Engineer: The target is a mobilization protein from Methylobacterium, with this sequence: MSPDDKINGLTTLSARHGEMIARLSEAQSDVAAKQVALQMAVRFVAGILRGIDSDHYRHQLGGFLAMLEDALTRDDPDSDLARRVLDTVKATLEPEEDEDA

The starting design is a 94-residue minibinder: SEAEEAELEGLEPVEKAILRAYFAQKREAARVYIRLIRGIKDFVASQEPSEEAEALAEYFSEAIEYLEANPEHAQDVYEEVALEFLEFLIRQNQ

Predicted complex (target, then binder):
């Protein structure tokens, strides 16, 4: 294989790798946009529900998070994705420091 | 899947490896979504029995079966499940 043939082959492969990366990045961006929109809707409604009865909200949330953690981690406690999902749910639903205490 | 195998045709070995890793990641994500939906179903089943809770638990079981067969649709299925669950929570709390 001549040096010119090797350079042309690498250039073509590099262009295909760029296209593949762009496709995967776009698919990931679409998923992320949907997740952000749903997270914001959930935070909005959770804030309203917490404002109605914050003690009940915290009690029910505690039960929900315990059951969710069990379902997400029982069969694969080392799953990084499952842990990140659980952490995201907690961050979405648990009260933040700028809320009433 | 046939769509996944079709995308691999004509690709160089490294390109096939990258796409296979991507498809494997999507299947792993679908398994996590299934466990998430199962946790949501368990929570609904732990509430006071009602026709709504029973119908919703059945719907979530159907969503899990669908996801097991169609892992590429995981995000769309989860979005629908999450919205139905949100509606349930609203009604339970007035």
């Amino acid at each position: 294989m001549s040096p010119d043939d090797k350079i042309n082959g690498l250039t073509t492969l590099s262009a295909r790798h760029g296209e593949m990366i762009a496709r995967l990045s776009e698919a990931q961006s679409d998923v992320a946009a949907k997740q952000v929109a749903l997270q914001m809707a959930v935070r909005f409604v959770a804030g309203i529900l917490r404002g109605i009865d914050s003690d009940h909200y915290r009690h029910q949330l505690g039960g929900f998070l315990a059951m969710l953690e069990d379902a997400l981690t029982r069969d694969d406690p080392d799953s990084d994705l499952a842990r990140r999902v659980l952490d995201t749910v907690k961050a979405t639903l648990e009260p933040e420091e700028d809320e009433d205490a | 899947s046939e769509a996944e195998e079709a995308e691999l045709e004509g690709l160089e070995p490294v390109e096939k490896a990258i796409l296979r890793a991507y498809f494997a990641q999507k299947r792993e994500a679908a398994r996590v979504y299934i466990r998430l939906i199962r946790g949501i179903k368990d929570f609904v089943a732990s509430q006071e029995p009602s026709e709504e809770a029973e119908a919703l638990a059945e719907y979530f079981s159907e969503a899990i079966e669908y996801l097991e067969a169609n892992p590429e649709h995981a995000q769309d299925v989860y979005e629908e499940v999450a919205l139905e669950f949100l509606e349930f929570l609203i009604r339970q709390n007035q």

How does it sit on the target?

Analyst: The structures and binding outcomes here all come from computation, and none is a measurement. The binder mainly uses two helices. The start of helix 2 and the preceding loop lie against target L13, R16, H17, M20 and L24. Farther along, helix 2 meets a hydrophobic patch including target F64, M67, L68 and L72. Helix 4 runs along the target from V31 to L49.

Engineer: Taking that as the parent sequence, true or false: E79K makes it a weaker binder.

Analyst: False; predicted binding barely shifts. On helix 4, binder E79 only grazes target K34 and L38, and lysine finds no lasting partner, so there seems little to lose. The parent sequence stays.

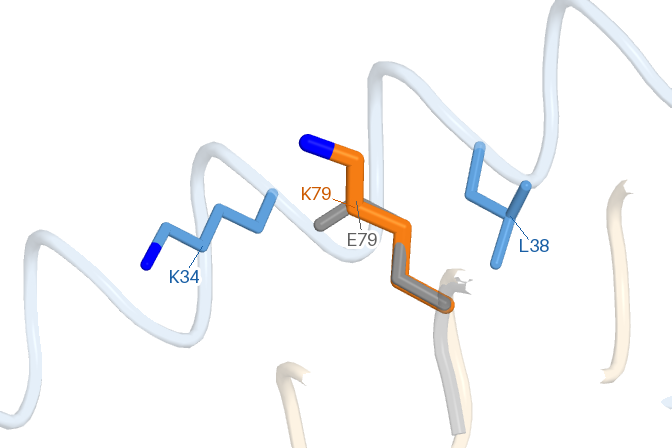
E79K, with the old side chain in gray, the new one in orange, and target K34 and L38 in blue. These views use one predicted model apiece and draw its polar contacts as dashes; only those that persist from model to model count as bonds in the text.

Engineer: If the parent sequence acquires E12D, which direction does binding move?

Analyst: Upward, the predictions say. In the loop before helix 2, binder E12 rests against target L13. Aspartate, one carbon shorter, instead lies against target H17 and hydrogen-bonds to it. Binder L11 and V14 also settle onto target M20 and H17, respectively, although binder E7 loses its salt bridge to target R23. The shorter acid may seat the loop better. This mutant becomes the parent sequence.

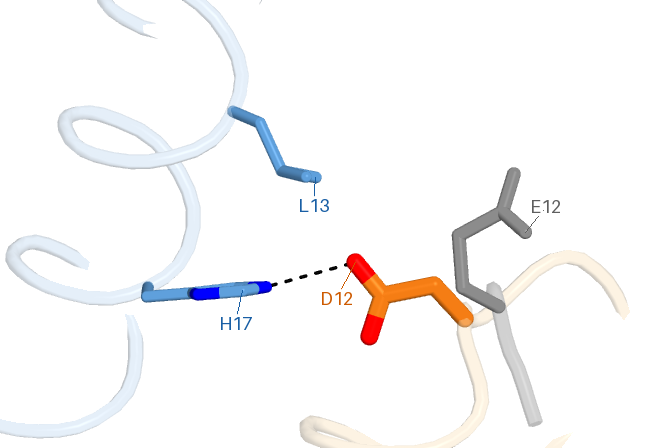
E12D, shown with target L13 and H17.

Engineer: Is L89P bad news for binding?

Analyst: Yes, very bad news in the predictions. Both residues merely brush target L49, but position 89 lies within helix 4, and proline lacks the backbone NH that a helix uses for hydrogen bonding. Earlier in that helix, binder Y78 and A82 leave target L38, and binder D76 loses its salt bridge to target K34. That suggests a distorted helix, and the mutation is dropped.

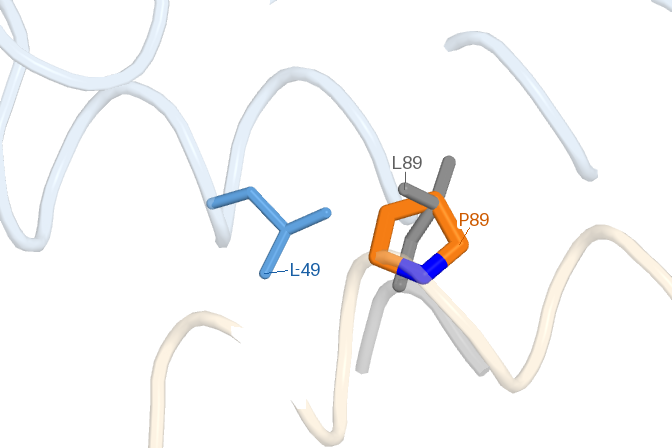
L89P, shown with target L49.

Engineer: Can you tell me whether D12S damages the interface?

Analyst: Yes, binding is predicted to suffer. Serine keeps the hydrogen bond to target H17, but leans on target L13 instead, and binder L11 comes off target M20. The hydrogen bond alone appears insufficient. Since aspartate also beats glutamate, this loop position probably benefits from short reach and negative charge together. Binder D12 stays.

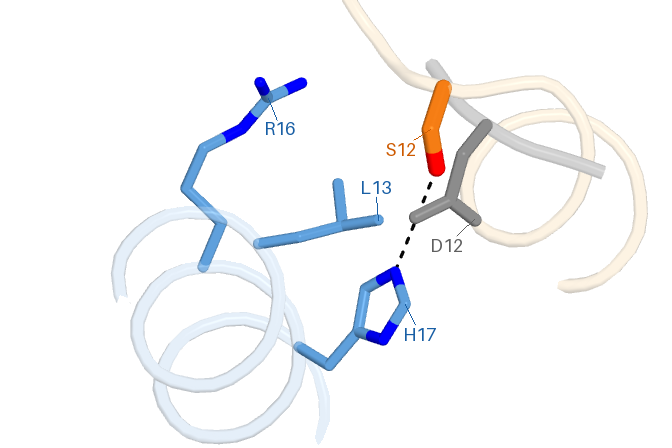
D12S, shown with target L13, R16 and H17.

Engineer: True or false: Y33H weakens binding.

Analyst: False; computed binding hardly changes. On helix 2, binder Y33 hydrogen-bonds to target Q35, while histidine holds no consistent contact. Hydrophobic contacts shift elsewhere, with binder L36 reaching target L72, for example. The bond may be worth little, or those shifts may offset its loss. The mutation is not kept.

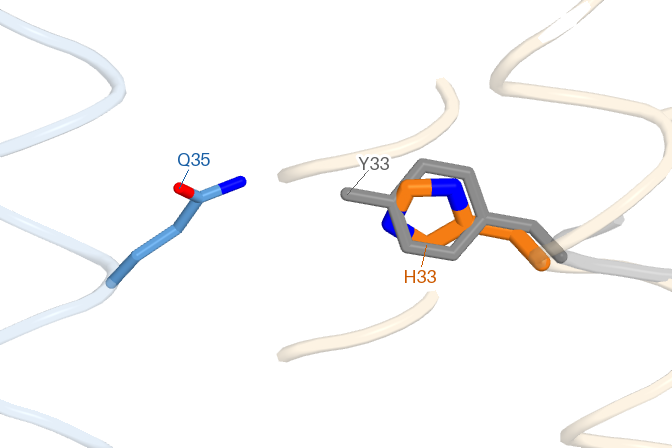
Y33H, shown with target Q35.

Engineer: Suppose the parent sequence takes on Y22M. Where does binding go?

Analyst: Probably nowhere; the prediction stays flat. The ring of binder Y22, on helix 2, sits against target L24, which methionine only skims. Binder L19 gains contact with target M20, while helix 4 loses some with target K34 and L38. The ring appears dispensable, but with no advantage to methionine, tyrosine remains.

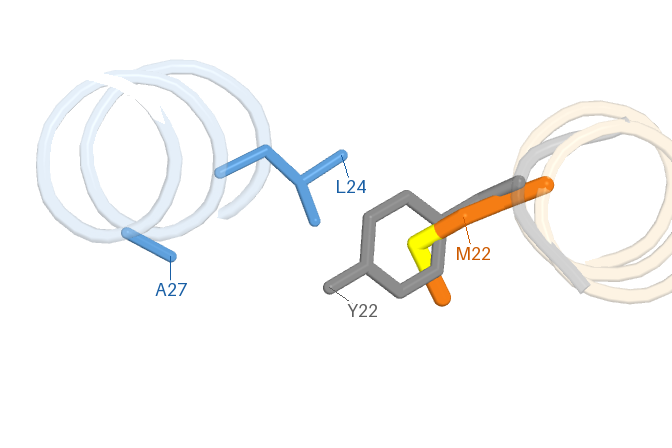
Y22M, shown with target L24 and A27.

Engineer: Does R35W spell trouble for binding?

Analyst: Yes, predicted binding is far worse. Binder R35, midway along helix 2, lies against target L72. The mutant cannot be placed reliably on the target, so its contacts are unknown. A rigid, bulky ring may not fit where flexible arginine does, and the positive charge may suit nearby target D75 and D76, but both ideas are conjecture. Arginine stays.

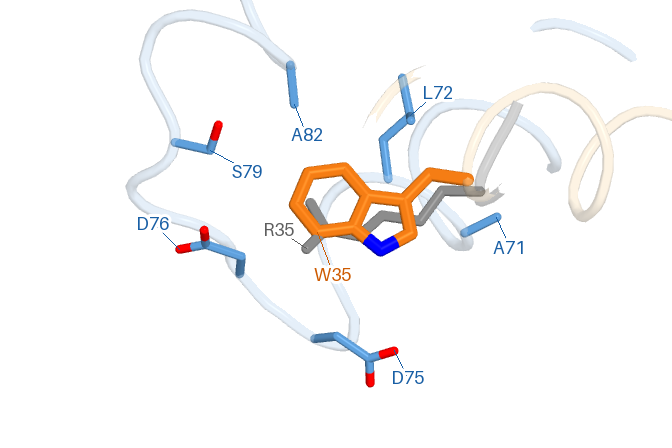
R35W, shown with target A71, L72, D75, D76, S79 and A82.

Engineer: Would E15I harm the interface?

Analyst: Yes, modelled binding suffers. Near the start of helix 2, binder E15 forms a salt bridge with target R16 and touches target H17 and M20. Isoleucine keeps only the histidine contact, and binder L11 and I18 also lose target M20. A branched hydrocarbon cannot pair with arginine's charge, which plausibly contributes to the loss. The parent sequence keeps glutamate.

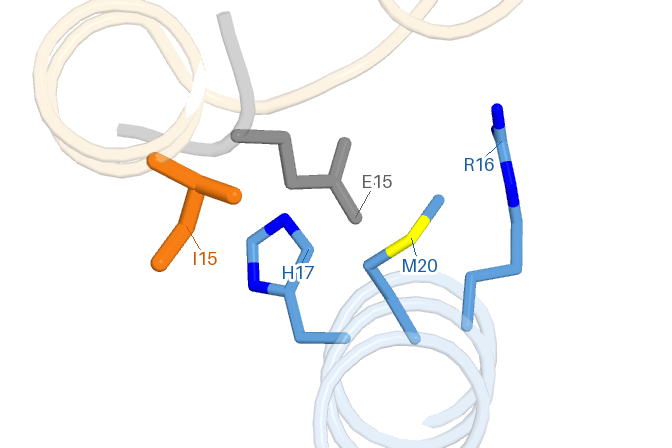
E15I, shown with target R16, H17 and M20.

Engineer: True or false: L36A loosens the binder's hold.

Analyst: False; the predicted hold is much the same. Binder L36, on helix 2, nestles against target L68 and V85, whereas alanine scarcely reaches target L68 and L72. Trimming a hydrophobic side chain at an interface often carries a cost, and the contacts don't explain why this is tolerated. Leucine is retained.

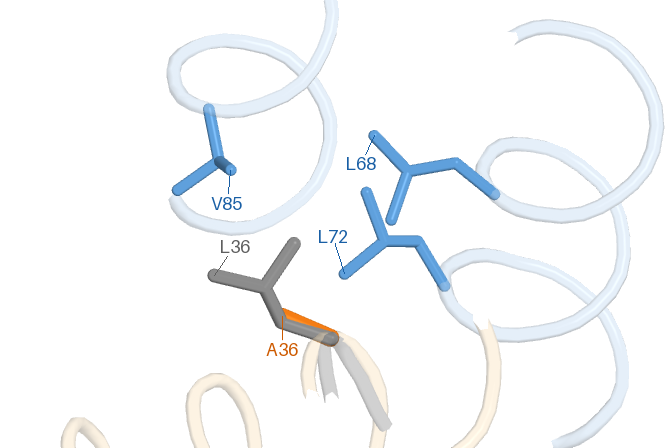
L36A, shown with target L68, L72 and V85.

Engineer: With I90M added to the parent sequence, which way would binding move?

Analyst: Neither way, by the predictions. Near the end of helix 4, isoleucine and methionine both rest on target V45. One is branched and the other flexible, but either seems to supply enough nonpolar surface. The parent sequence is unchanged.

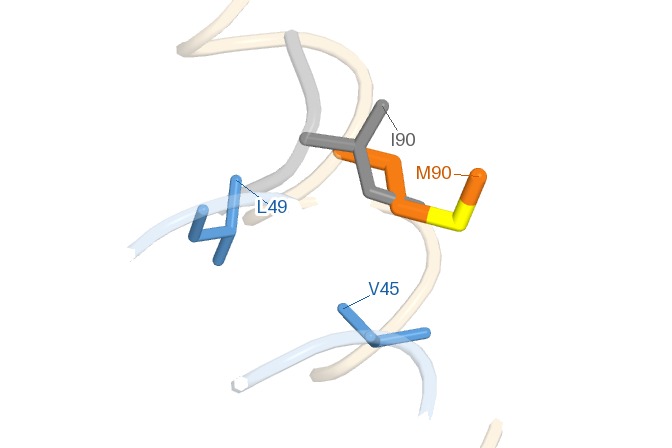
I90M, shown with target V45 and L49.

Engineer: Is V14E bad news for the binder?

Analyst: No, neither good nor bad for expected binding. Binder V14, at the start of helix 2, contacts target H17, while glutamate hardly meets it. The binder's loop loses some packing against target H17 and M20, but the backbone of binder G10 gains a hydrogen bond to target R16, perhaps compensating. Valine stays.

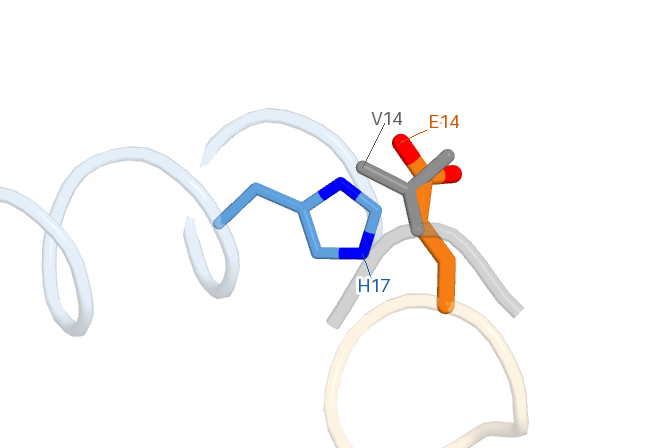
V14E, shown with target H17.

Engineer: Does E15D damage the interface?

Analyst: Yes, binding is expected to weaken. Aspartate retains the salt bridge to target R16 and contact with target M20, and it hydrogen-bonds to target H17. However, binder D12 loses its own hold on that histidine, and binder L11 leaves target M20. The shorter acid may disturb the neighboring loop. Taken with E15I, this suggests that position 15 needs both charge and reach, so glutamate remains.

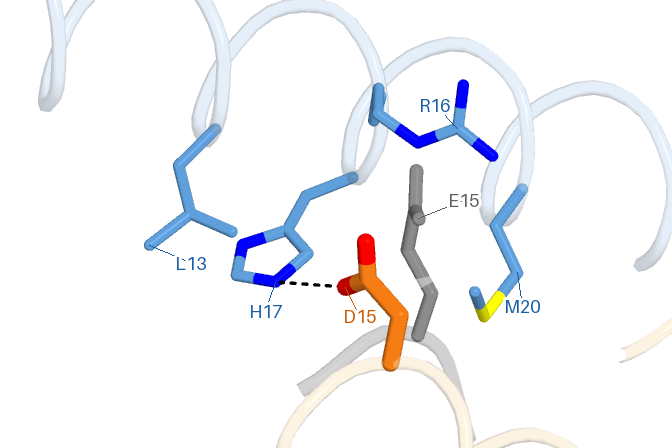
E15D, shown with target L13, R16, H17 and M20.

Engineer: True or false: Y33Q makes a weaker binder.

Analyst: False, it makes a stronger one in the predictions. Glutamine gives up tyrosine's hydrogen bond and only grazes target Q35. Elsewhere on helix 2, binder I18, L19 and E28 gain contacts with target I21, L24 and L81, respectively, while helix 4 loses some with target K34 and L38. Helix 2 may seat better, but histidine also shifts contacts without a benefit, so the cause is uncertain. Y33Q joins E12D in the parent sequence.

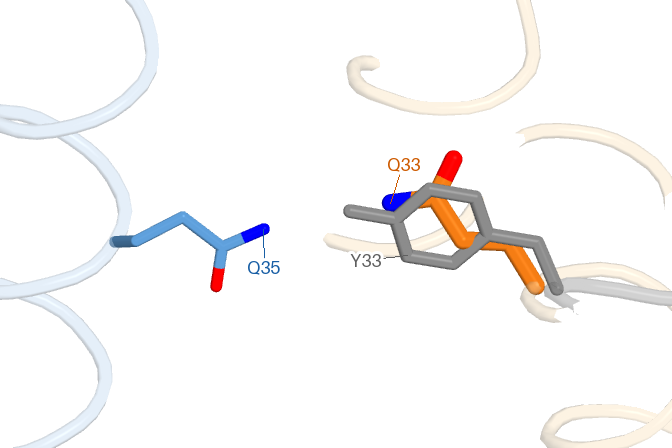
Y33Q, shown with target Q35.

Engineer: If that parent sequence acquires A82V, where does binding head?

Analyst: Upward, as modelled. On helix 4, binder A82 barely reaches target L38, and valine's two extra methyl groups bring it into contact. Binder Y78 returns to that leucine and binder L89 meets target L49, although binder Q75 leaves target V31. Filling a small hydrophobic gap probably helps the helix lie against the target. A82V is carried forward.

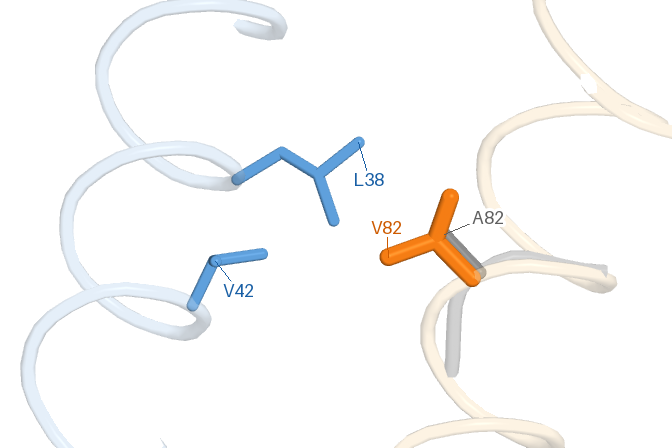
A82V, shown with target L38 and V42.

Engineer: Would E79I be bad for binding?

Analyst: No, it is predicted to be neutral. In this parent sequence, binder E79 lies against target K34. Isoleucine keeps that contact and adds target L38. Binder Y78, V82 and L83 already surround that leucine, so further cover may add little. The mutation is not adopted.

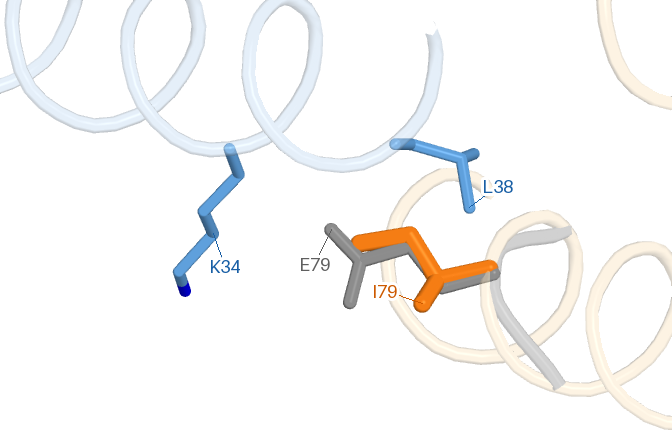
E79I, shown with target K34 and L38.

Engineer: Can you say whether Y22F hurts the interface?

Analyst: It doesn't appear to; computed binding holds. Phenylalanine sits against target L24 just as tyrosine does, so the hydroxyl seems unimportant. Together with Y22M, this suggests that the site accepts several sizable, mostly nonpolar side chains. Tyrosine stays.

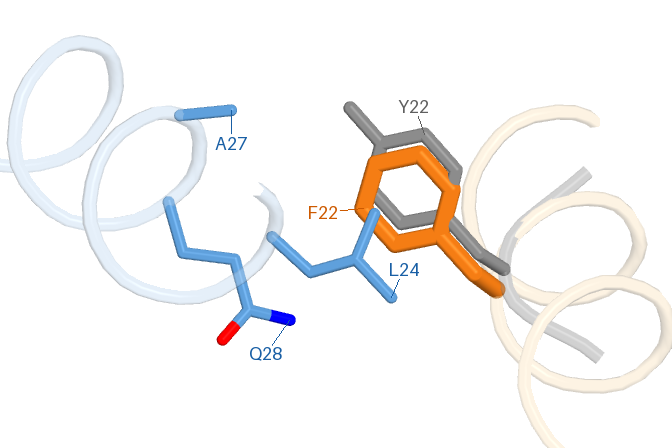
Y22F, shown with target L24, A27 and Q28.

Engineer: True or false: F43Y reduces affinity.

Analyst: False; predicted affinity barely moves. Late in helix 2, binder F43 contacts target Q60, G63, F64 and M67. Tyrosine keeps the last two and hydrogen-bonds to target Q60. The shared ring probably does most of the work, while the new bond may merely replace one with water. Phenylalanine is retained.

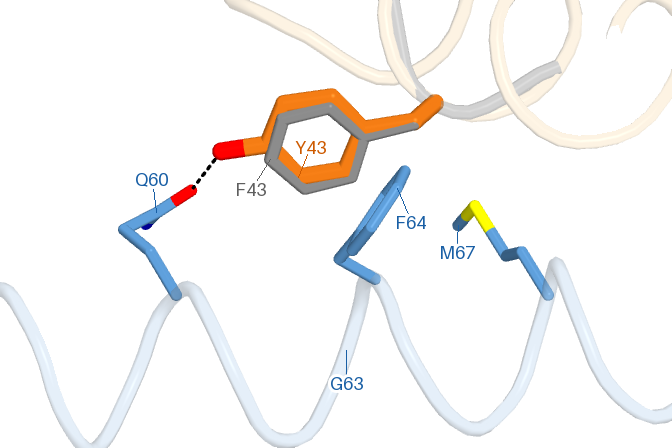
F43Y, shown with target Q60, G63, F64 and M67.

Engineer: Imagine V14T in the parent sequence. Does binding rise or fall?

Analyst: It is expected to stay level. Threonine has nearly valine's shape, with a hydroxyl replacing one methyl, and both touch target H17. As with V14E, added polarity seems acceptable here without being useful. The parent sequence keeps valine.

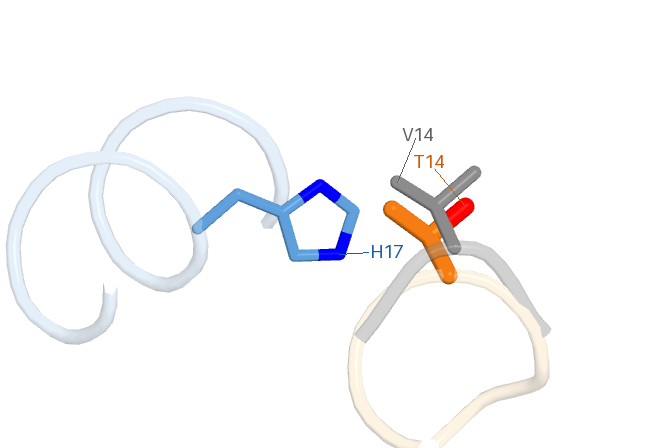
V14T, shown with target H17.

Engineer: Is E28P bad news for binding?

Analyst: No, neither good nor bad in the predictions. Binder E28 rests on target L81, which proline only brushes, and binder Q75 gains contacts with target V31 and Q35. Proline usually strains a helix, and the contacts don't explain why helix 2 tolerates it here. The mutation is left out.

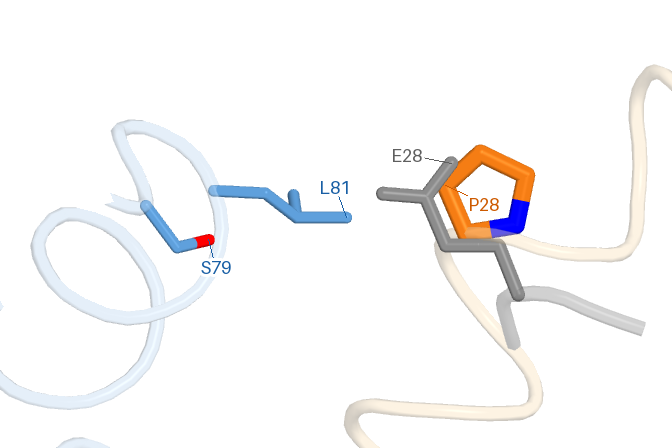
E28P, shown with target S79 and L81.

Engineer: Which design ranks best overall?

Analyst: The E12D+Y33Q+A82V mutant, which has a confidently modelled interface and is predicted to bind far better than the starting design. Its sequence is: SEAEEAELEGLDPVEKAILRAYFAQKREAARVQIRLIRGIKDFVASQEPSEEAEALAEYFSEAIEYLEANPEHAQDVYEEVVLEFLEFLIRQNQ

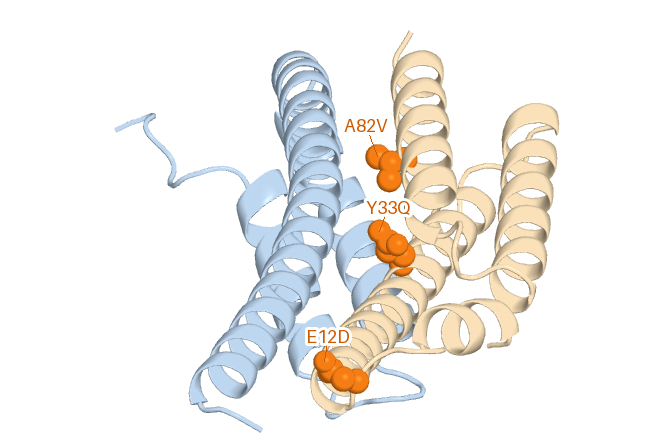
The whole final complex, with the target in pale blue, the binder in pale orange and the side chains of E12D+Y33Q+A82V as orange spheres.

Engineer: What does this target want from a binder?

Analyst: Around target R16 and H17, the predictions favor acids of particular lengths: aspartate at binder position 12 for the histidine, and glutamate at 15 for the arginine. Along helix 2, they favor glutamine over tyrosine or histidine at binder position 33, and arginine over tryptophan at 35, beside target L72.

The rest of the modelled interface is largely hydrophobic. Binder I40 and an aromatic ring at 43 cover target F64, while binder L86 and I90 cover target V45. Valine is preferred to alanine at binder position 82, against target L38. Binder positions 14, 22, 28, 36, 43, 79 and 90 tolerate the replacements tried without gaining from them, so an extra contact is no guarantee of improvement.

The predictions argue most strongly against proline at binder position 89 and tryptophan at 35. They also disfavor removing the charge or swapping the length of either acid at binder positions 12 and 15.